The target is an integrase from Pseudomonas.

Target sequence: MYTLSPLPAQEAIASLKGLFKGKGQLLTLAETCIGQRDELMLHDMPRLLERAHVSPLHLLPVQLSRHGSQAGTCFLRWRRVDRSAMGTATWQAQLLAGHTPDALVPTLHRLEQQRLLFNAKISLLHAIAQLAQSTASKLDVAERTYQKRLSAIVSEAQ

Starting binder: DEDREDAVMELLLQMLERLESGGVTDPEAFNKFVKAAKKAAGNDGFDDDDDDDDDALAALAAAEQ

Here is the predicted structure of the unmutated complex.
Amino acid sequence: MYTLSPLPAQEAIASLKGLFKGKGQLLTLAETCIGQRDELMLHDMPRLLERAHVSPLHLLPVQLSRHGSQAGTCFLRWRRVDRSAMGTATWQAQLLAGHTPDALVPTLHRLEQQRLLFNAKISLLHAIAQLAQSTASKLDVAERTYQKRLSAIVSEAQ
Amino acid sequence: DEDREDAVMELLLQMLERLESGGVTDPEAFNKFVKAAKKAAGNDGFDDDDDDDDDALAALAAAEQ
Repeated sequence: MYTLSPLPAQEAIASLKGLFKGKGQLLTLAETCIGQRDELMLHDMPRLLERAHVSPLHLLPVQLSRHGSQAGTCFLRWRRVDRSAMGTATWQAQLLAGHTPDALVPTLHRLEQQRLLFNAKISLLHAIAQLAQSTASKLDVAERTYQKRLSAIVSEAQ
Repeated sequence: DEDREDAVMELLLQMLERLESGGVTDPEAFNKFVKAAKKAAGNDGFDDDDDDDDDALAALAAAEQ
């Protein structure tokens, strides 16, 4: 039986809940989420890909594969082994095909559920990190602007 | 504005907590909610899960009208 690596998100959520006010706390949240995303991509993704290719799954004309996105984030995607098609429609066609052994149907369904949950976890971690970094940047700009004004006030008084 | 960003952050964290607790009963619907939440966060089209590229590209083109 395979499981995805646990995310310590509950502890991160509890420690940072209601604390979106501080730049340092937001940067820590972003760093934690990026680290967890990277851990999933480096360790959990290969294990899931390996599970999706065990005998007799490796004999099917479809496979689960790694798909990179623009900022180096990777997602799981179905594709035909001959590379003629990819995406969820490829999995749907294989699940419905009469040649797919009955014994593999529940396994294919479980793999699709695992793919969807893995990709959702990656997406959420990335989105949280990006929003936290953006908010921290806005707080930094506000503080620097305030300090610039204070410095100008002091200089005018001298 | 700050209140909207805080609400989106709280939503994203709640969705992650639900995923971690095993409370997702419909992974397809959940992924659609994740995409919607990312769009609300201003994270559209960047490092996106573009699974089913043909359908995603068509839906994105329609949404950009």

All structures and changes in binding described here are computed from modelled interfaces, not measured.

Q: The starting binder is the first template. Its Leu13 touches target Phe20 and Ile128, Glu20 pairs with target Lys121, Phe30 meets target Ala120 and Leu124, and Asp48 grazes target Phe75. How does L13Q/E20K/F30S/D48V fare?

A: It gives a large predicted loss, with no reliable pose. Making two hydrophobic contacts polar and reversing a paired charge could each contribute.

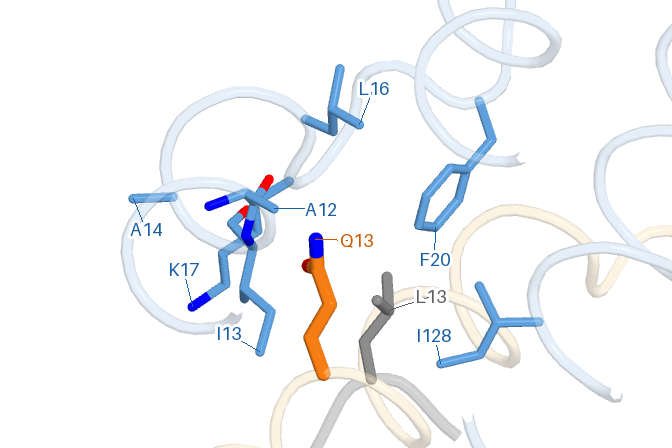
L13Q near target Phe20 and Ile128, with the old side chain gray, the new one orange and target residues blue. Dashes in these pictures mark polar contacts in a single prediction; the text follows the consensus of the predictions, so the two can differ.

Q: Binder Asn31 hydrogen-bonds to target Leu116's backbone, Ala41 grazes target Leu131, Asp47 bonds to target Ser69, Thr73 and His126, and Asp51 to target Thr88 and Arg115. What does N31Y/A41Y/D47Q/D51Y do?

A: The mutant underperforms in silico. The binder shifts, and although Tyr31 and Tyr51 find packing partners, these probably do not repay the aspartates' lost polar bonds.

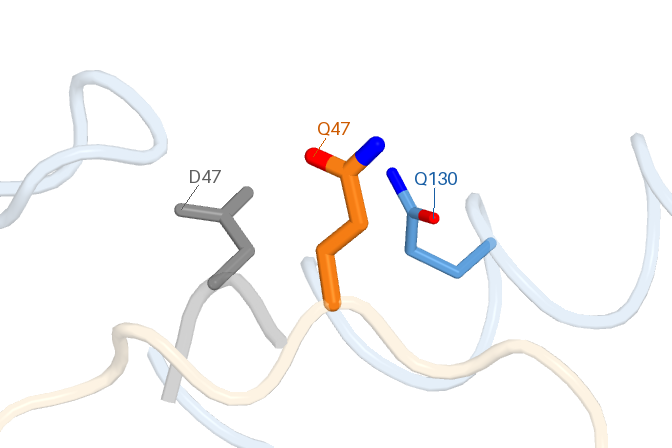
D47Q near target Gln130.

Q: Binder Glu17 touches target Ile13, Val24 and Pro27 meet target Leu117, and Phe46 has no stable partner. What about E17Q/V24Y/P27E/F46A?

A: It is predicted to be very harmful, and the binder cannot be placed reliably. Bulk and charge may fit poorly around the target's hydrophobic Leu117.

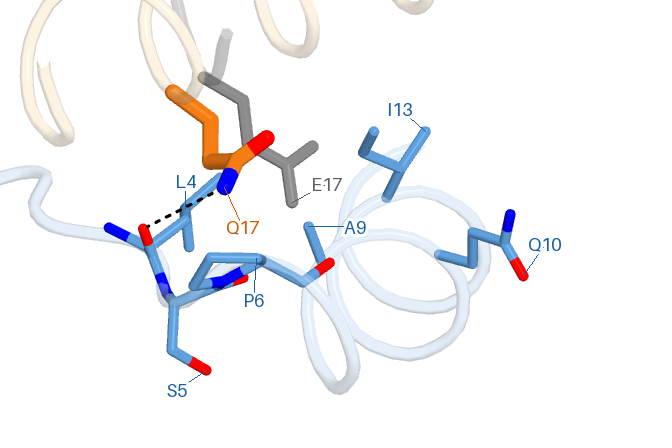
E17Q near target Gln10 and Ile13.

Q: Binder Met15 and Leu16 share target Leu124, with Leu16 also reaching target Leu125 and Ile128; binder Asn43 and Phe46 make little contact. How does M15L/L16K/N43D/F46L compare?

A: The predicted loss is large, and no clear pose emerges. Burying Lys16's charge among hydrophobic side chains is a plausible cause, though it is not tested alone.

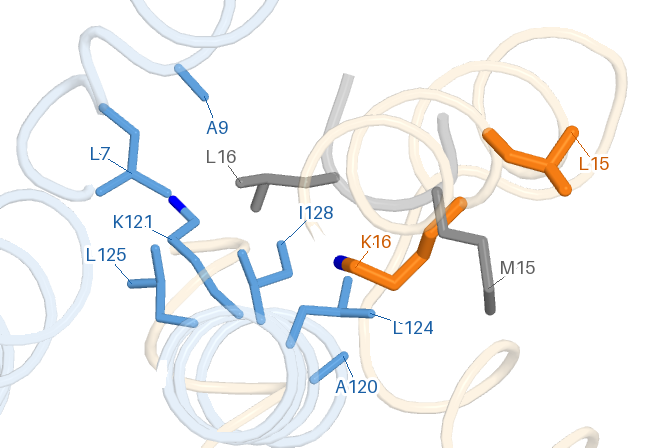
M15L/L16K near target Leu124, Leu125 and Ile128.

Q: L13I/E20A/A41G/D49E alters the binder's contacts with target Phe20, Ile128, Lys121 and Phe75, plus a faint one with Leu131. What follows?

A: The mutant underperforms badly in silico, without a dependable pose. Alanine cannot form the salt bridge, and glycine and branched isoleucine may weaken the helices.

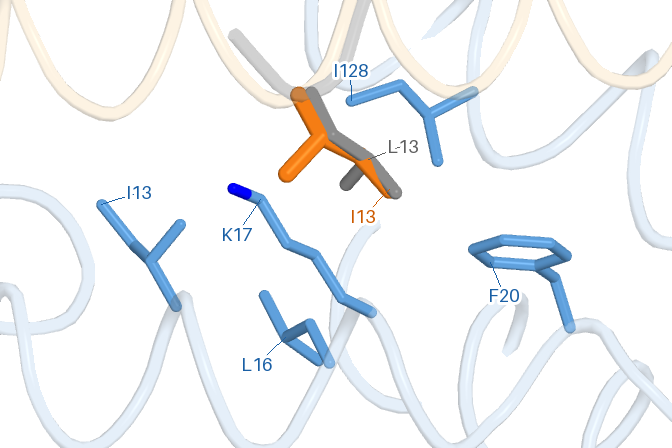
L13I near target Phe20 and Ile128.

Q: Binder Leu12 rests on target Ala127 and Ile128, while Glu20, Asp47 and Asp51 bond to target Lys121, His126 and Arg115, respectively. How does L12Q/E20D/D47P/D51E do?

A: The result is a predicted loss. Binder Gln12 still packs and Asp20 keeps the salt bridge, but Pro47 and Glu51 lose their predecessors' bonds, the likelier cause. Binder Val8 and Met9 also lose packing.

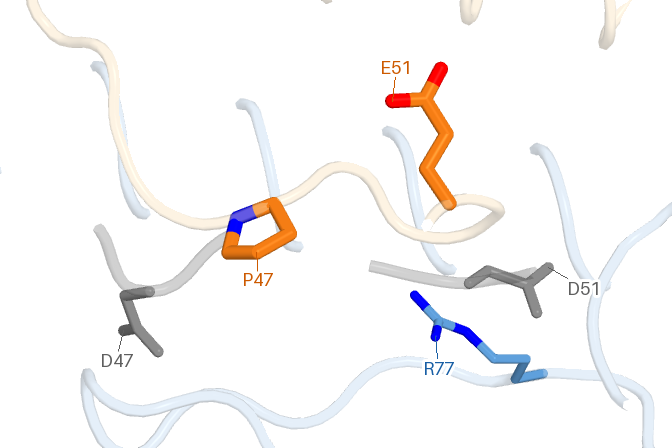
D47P/D51E near target Arg77.

Q: Binder Glu10 grazes target Lys17 and Phe20, while Glu17, Glu20 and Asn31 engage target Ile13, Lys121 and Leu116. What comes of E10K/E17Y/E20I/N31S?

A: A large predicted loss follows, leaving the pose uncertain. Removing three acids from the first helix, including the partner of target Lys121, may be responsible.

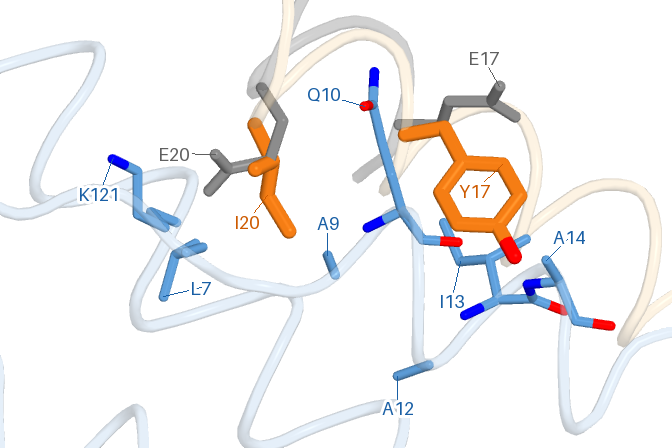
E17Y/E20I near target Ile13 and Lys121.

Q: Binder Phe46 lacks a steady partner, whereas Asp47, Asp50 and Asp51 bond to target His126, Arg77 and Arg115. What does F46Y/D47P/D50V/D51E bring?

A: It is predicted to be harmful. In a shifted pose, Tyr46 meets target His126 and Gln130, and Val50 meets target Asn119, apparently too little to replace the aspartates' bonds.

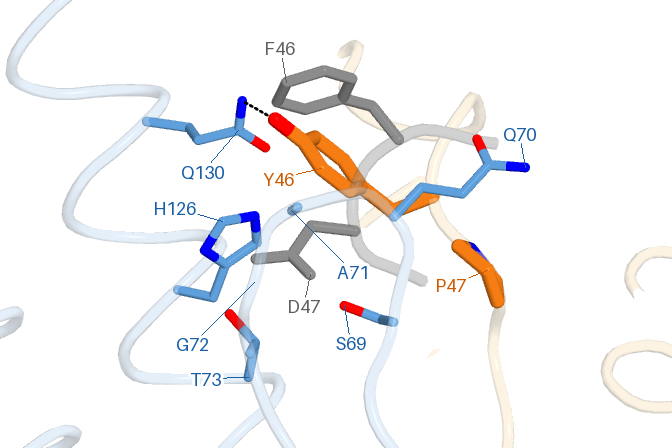
F46Y/D47P near target Thr73, His126 and Gln130.

Q: Binder Leu13 lies against target Phe20 and Ile128, Glu20 and Asp51 pair with target Lys121 and Arg115, and Glu28 skims target Leu116. What about L13G/E20A/E28D/D51G?

A: This mutant underperforms severely in silico and has no trustworthy pose. It removes a hydrophobic side chain and two salt-bridging acids, and its glycines probably loosen the helices.

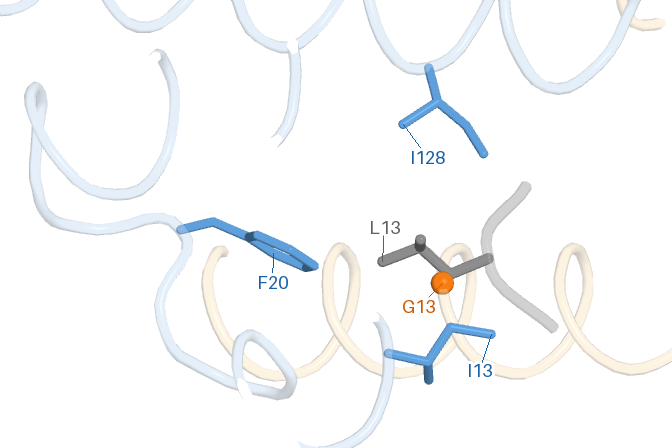
L13G near target Ile13, Phe20 and Ile128.

Q: Binder Glu5 and Asp50 pair with target Lys138 and Arg77, Leu12 covers target Ala127 and Ile128, and Asp49 touches target Phe75. How does E5D/L12E/D49I/D50I fare?

A: It is predicted to be very harmful, with no settled pose. Glu12 would press a charge against a hydrophobic surface, and Ile50 cannot form a salt bridge; either could matter.

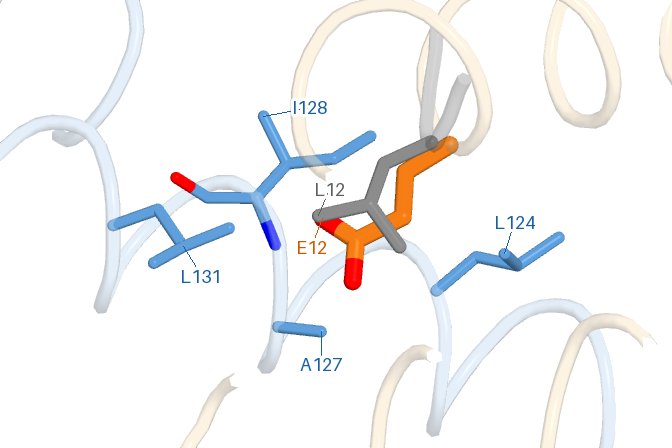
L12E near target Leu124, Ala127 and Ile128.

Q: E5R/D47L/D48S/D51P replaces binder acids that bond to target Lys138, His126 and Arg115, and one that brushes target Phe75. What happens?

A: The predicted loss is large. Arg5 hydrogen-bonds to target Ser134 and Thr135 but sits near the positive Lys138. Ser48 and Pro51 find contacts, including target Phe75, yet repulsion and lost aspartate bonds seem to outweigh them.

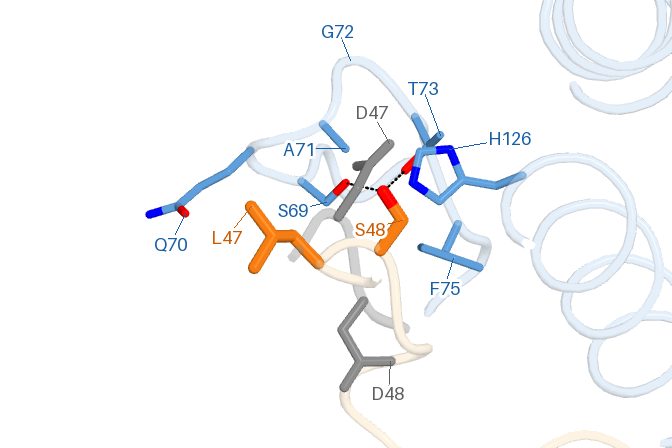
D47L/D48S near target Ser69, Phe75 and His126.

Q: Binder Met9 reaches target Phe20, Leu29, Ile128, Leu131 and Ala132. Binder Glu20 and Asp47 bond to target Lys121 and His126, while Asp53 has no stable partner. How does M9L/E20N/D47P/D53V compare?

A: It underperforms heavily in silico. Leu9 keeps only target Ile128 and Leu131, Asn20 loses the salt bridge, and Pro47 trades hydrogen bonds for contact with target Phe75. The damage is probably shared.

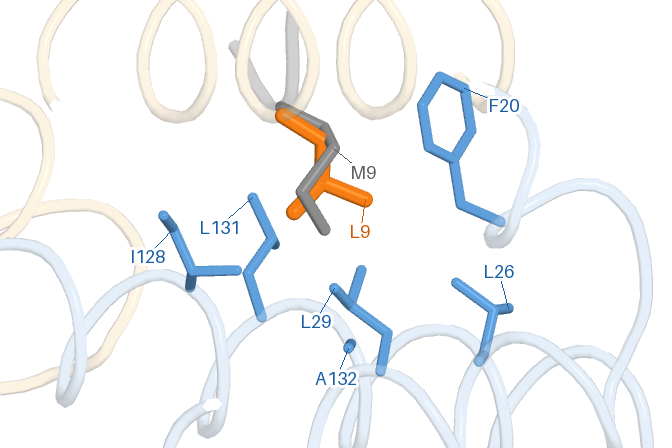
M9L near target Phe20, Leu29, Ile128 and Leu131.

Q: Binder Glu10 and Ala41 only graze the target, while Asp47 bonds to target Ser69, Thr73 and His126, and Asp50 to target Arg77. What does E10L/A41P/D47E/D50E do?

A: It brings a predicted loss. Leu10 finds target Ile13 and Leu16, and Glu50 pairs with target Arg115, but Glu47 loses the hydrogen bonds. Length may matter at 47, and Pro41 may distort its helix.

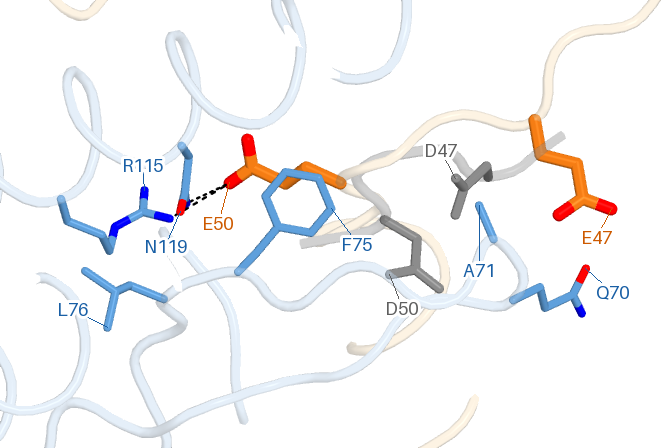
D47E/D50E near target Ala71, Arg115 and Asn119.

Q: Binder Leu16 and Leu19 lie along target residues from Leu117 to Ile128, Glu20 pairs with target Lys121, and Glu10 grazes target Lys17. What about E10W/L16F/L19K/E20M?

A: The set is predicted to be very harmful and yields no reliable pose. Crowding by Phe16, charge at 19 and the missing salt bridge are all plausible causes.

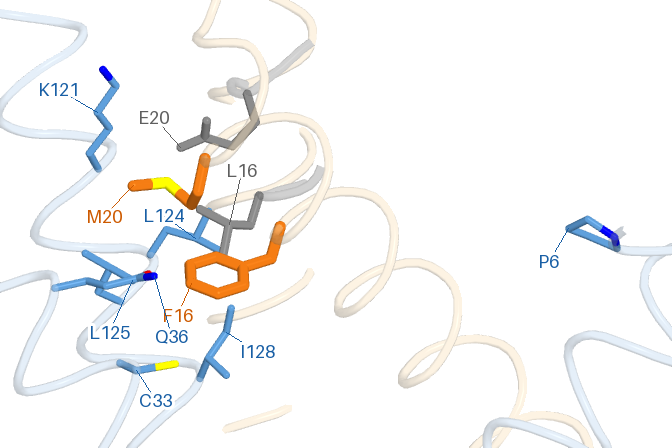
L16F/E20M near target Lys121, Leu124 and Leu125.

Q: Binder Leu12 touches target Ala127 and Ile128, Glu17 meets target Ile13, Lys38 lies on target Ser123 and Ala127, and Phe46 lacks a steady partner. How does L12Q/E17H/K38V/F46Y fare?

A: It outperforms the template in silico and replaces it, carrying all four edits forward. The pose shifts: Gln12 adds target Leu124, Val38 keeps target Ala127, and His17 and Tyr46 make only glancing contact. Binder Met9 loses some packing, but Val34 gains target Ala120, and Asn43 hydrogen-bonds to target Gln130 and the Ala127 backbone. This reseating may explain the gain, though no single edit can be credited.

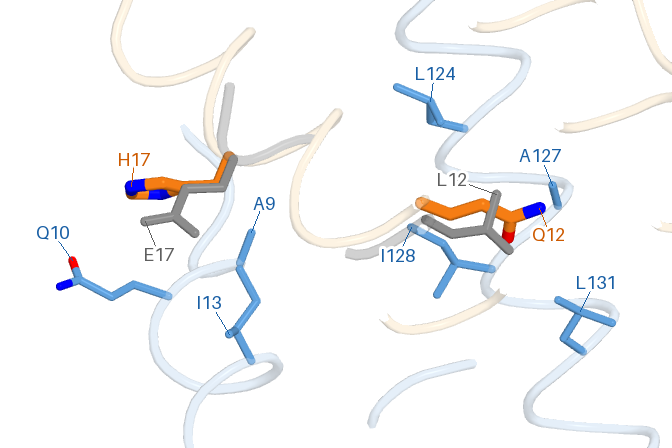
L12Q/E17H near target Ile13, Leu124 and Ile128.

Q: In this template, Leu13 and Leu16 share target Ile128, Tyr46 brushes target Phe75, and Asp47 bonds to target Arg77 and Asn119. What follows from L13A/L16E/Y46F/D47S?

A: A large predicted loss results, with no clear pose. Shrinking one leucine and charging another probably disrupts the hydrophobic face, while Ser47 cannot keep the salt bridge.

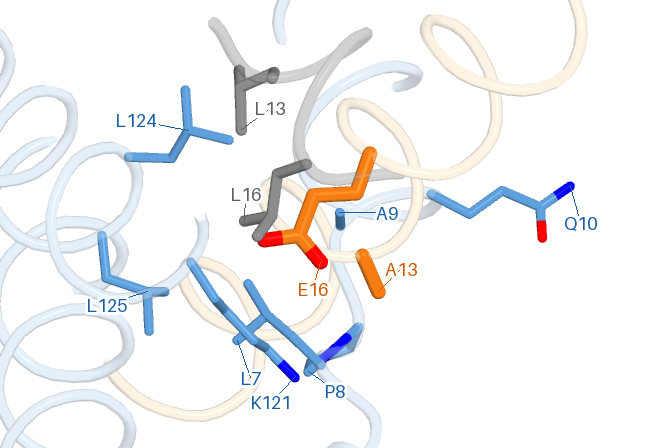
L13A/L16E near target Lys121, Leu124 and Leu125.

Q: Binder Glu2 has no stable partner, Asp6 pairs with target Lys21, and Glu10 and Glu20 only graze target Lys17 and Lys121, respectively. How does E2I/D6M/E10K/E20D do?

A: It gives a predicted gain and becomes the template. Ile2 rests on target Lys138 and Leu139, Met6 meets target Thr135, and Asp20 restores the salt bridge to target Lys121. Binder Glu5 adds target Leu131 and Thr135, and Leu13 reaches target Leu29. Longer hydrophobic coverage and the recovered charge pair probably help together.

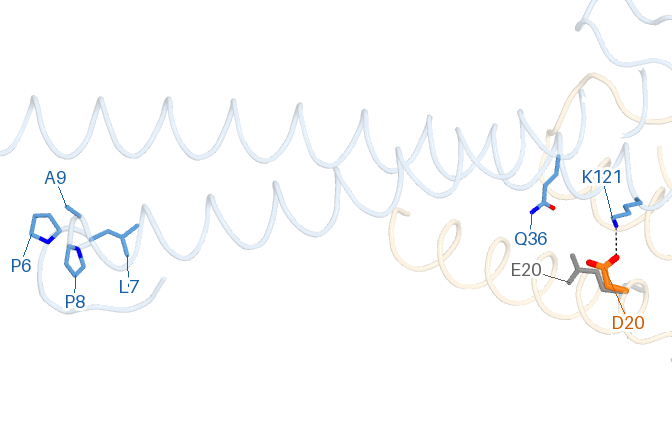
E20D near target Gln36 and Lys121.

Q: Binder Ile2 touches target Lys138 and Leu139, Asp44 hydrogen-bonds to target His126 and Gln130, and Glu28 and Tyr46 skim target Leu116 and Phe75. What does I2V/E28Q/D44E/Y46F bring?

A: It is predicted to be harmful, so the template stays. Val2 no longer reaches target Leu139, Glu44 keeps only its backbone hydrogen bonds, and binder Asp47 loses some contact. Side-chain length seems to matter even when the chemistry is conserved.

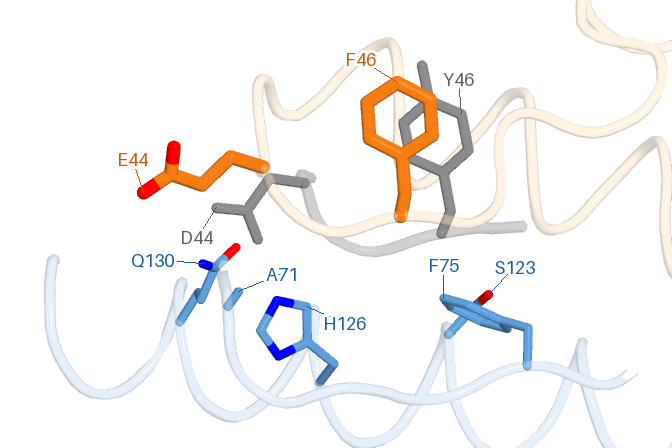
D44E/Y46F near target Phe75, His126 and Gln130.

The best design carries E2I/D6M/E10K/L12Q/E17H/E20D/K38V/F46Y. It far outperforms the starting binder in silico, and its interface is modelled with confidence.

Final binder: DIDREMAVMKLQLQMLHRLDSGGVTDPEAFNKFVKAAVKAAGNDGYDDDDDDDDDALAALAAAEQ

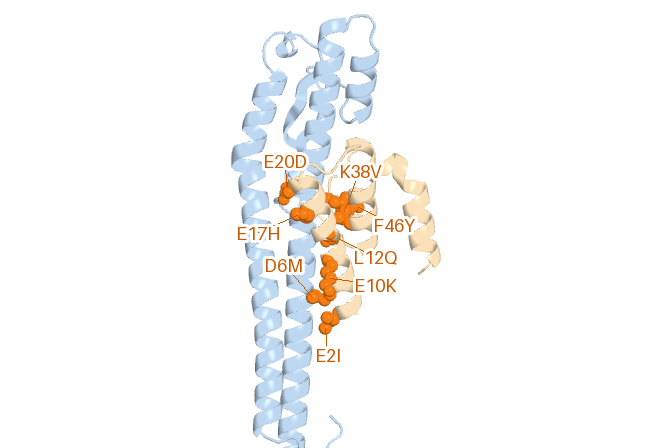
The final complex, with the target pale blue, the binder pale orange and side chains that differ from the start as orange spheres.

The predictions favor a long, mostly hydrophobic face against the target's helical stretch from Leu116 to Leu139. Binder Ile2, Met6, Val8, Met9, Leu13, Met15, Leu16 and Leu19 supply it from the first helix, joined by Val24 in the loop and Pro27, Phe30, Val34 and Val38 in the second helix. Neutral, polar glutamine is accommodated at binder position 12.

Around that face, they favor acids opposite the target's positive charges: binder Glu5 at target Lys138, Asp20 at Lys121, Asp47 and Asp48 at Arg77, and Asp49 at Arg115. Short polar side chains add hydrogen bonds, from binder Asn31 to the backbone of target Leu116, and from binder Asn43 and Asp44 around target His126 and Gln130.

The predictions disfavor mutants that put charge at binder positions 12, 16 or 19, replace Leu13, Leu16, Asp47 or Asp51, remove the acid at 5 or 20, or add glycine or proline to helices. Because every edit comes with others, these patterns are inferences from combinations rather than the effects of single residues.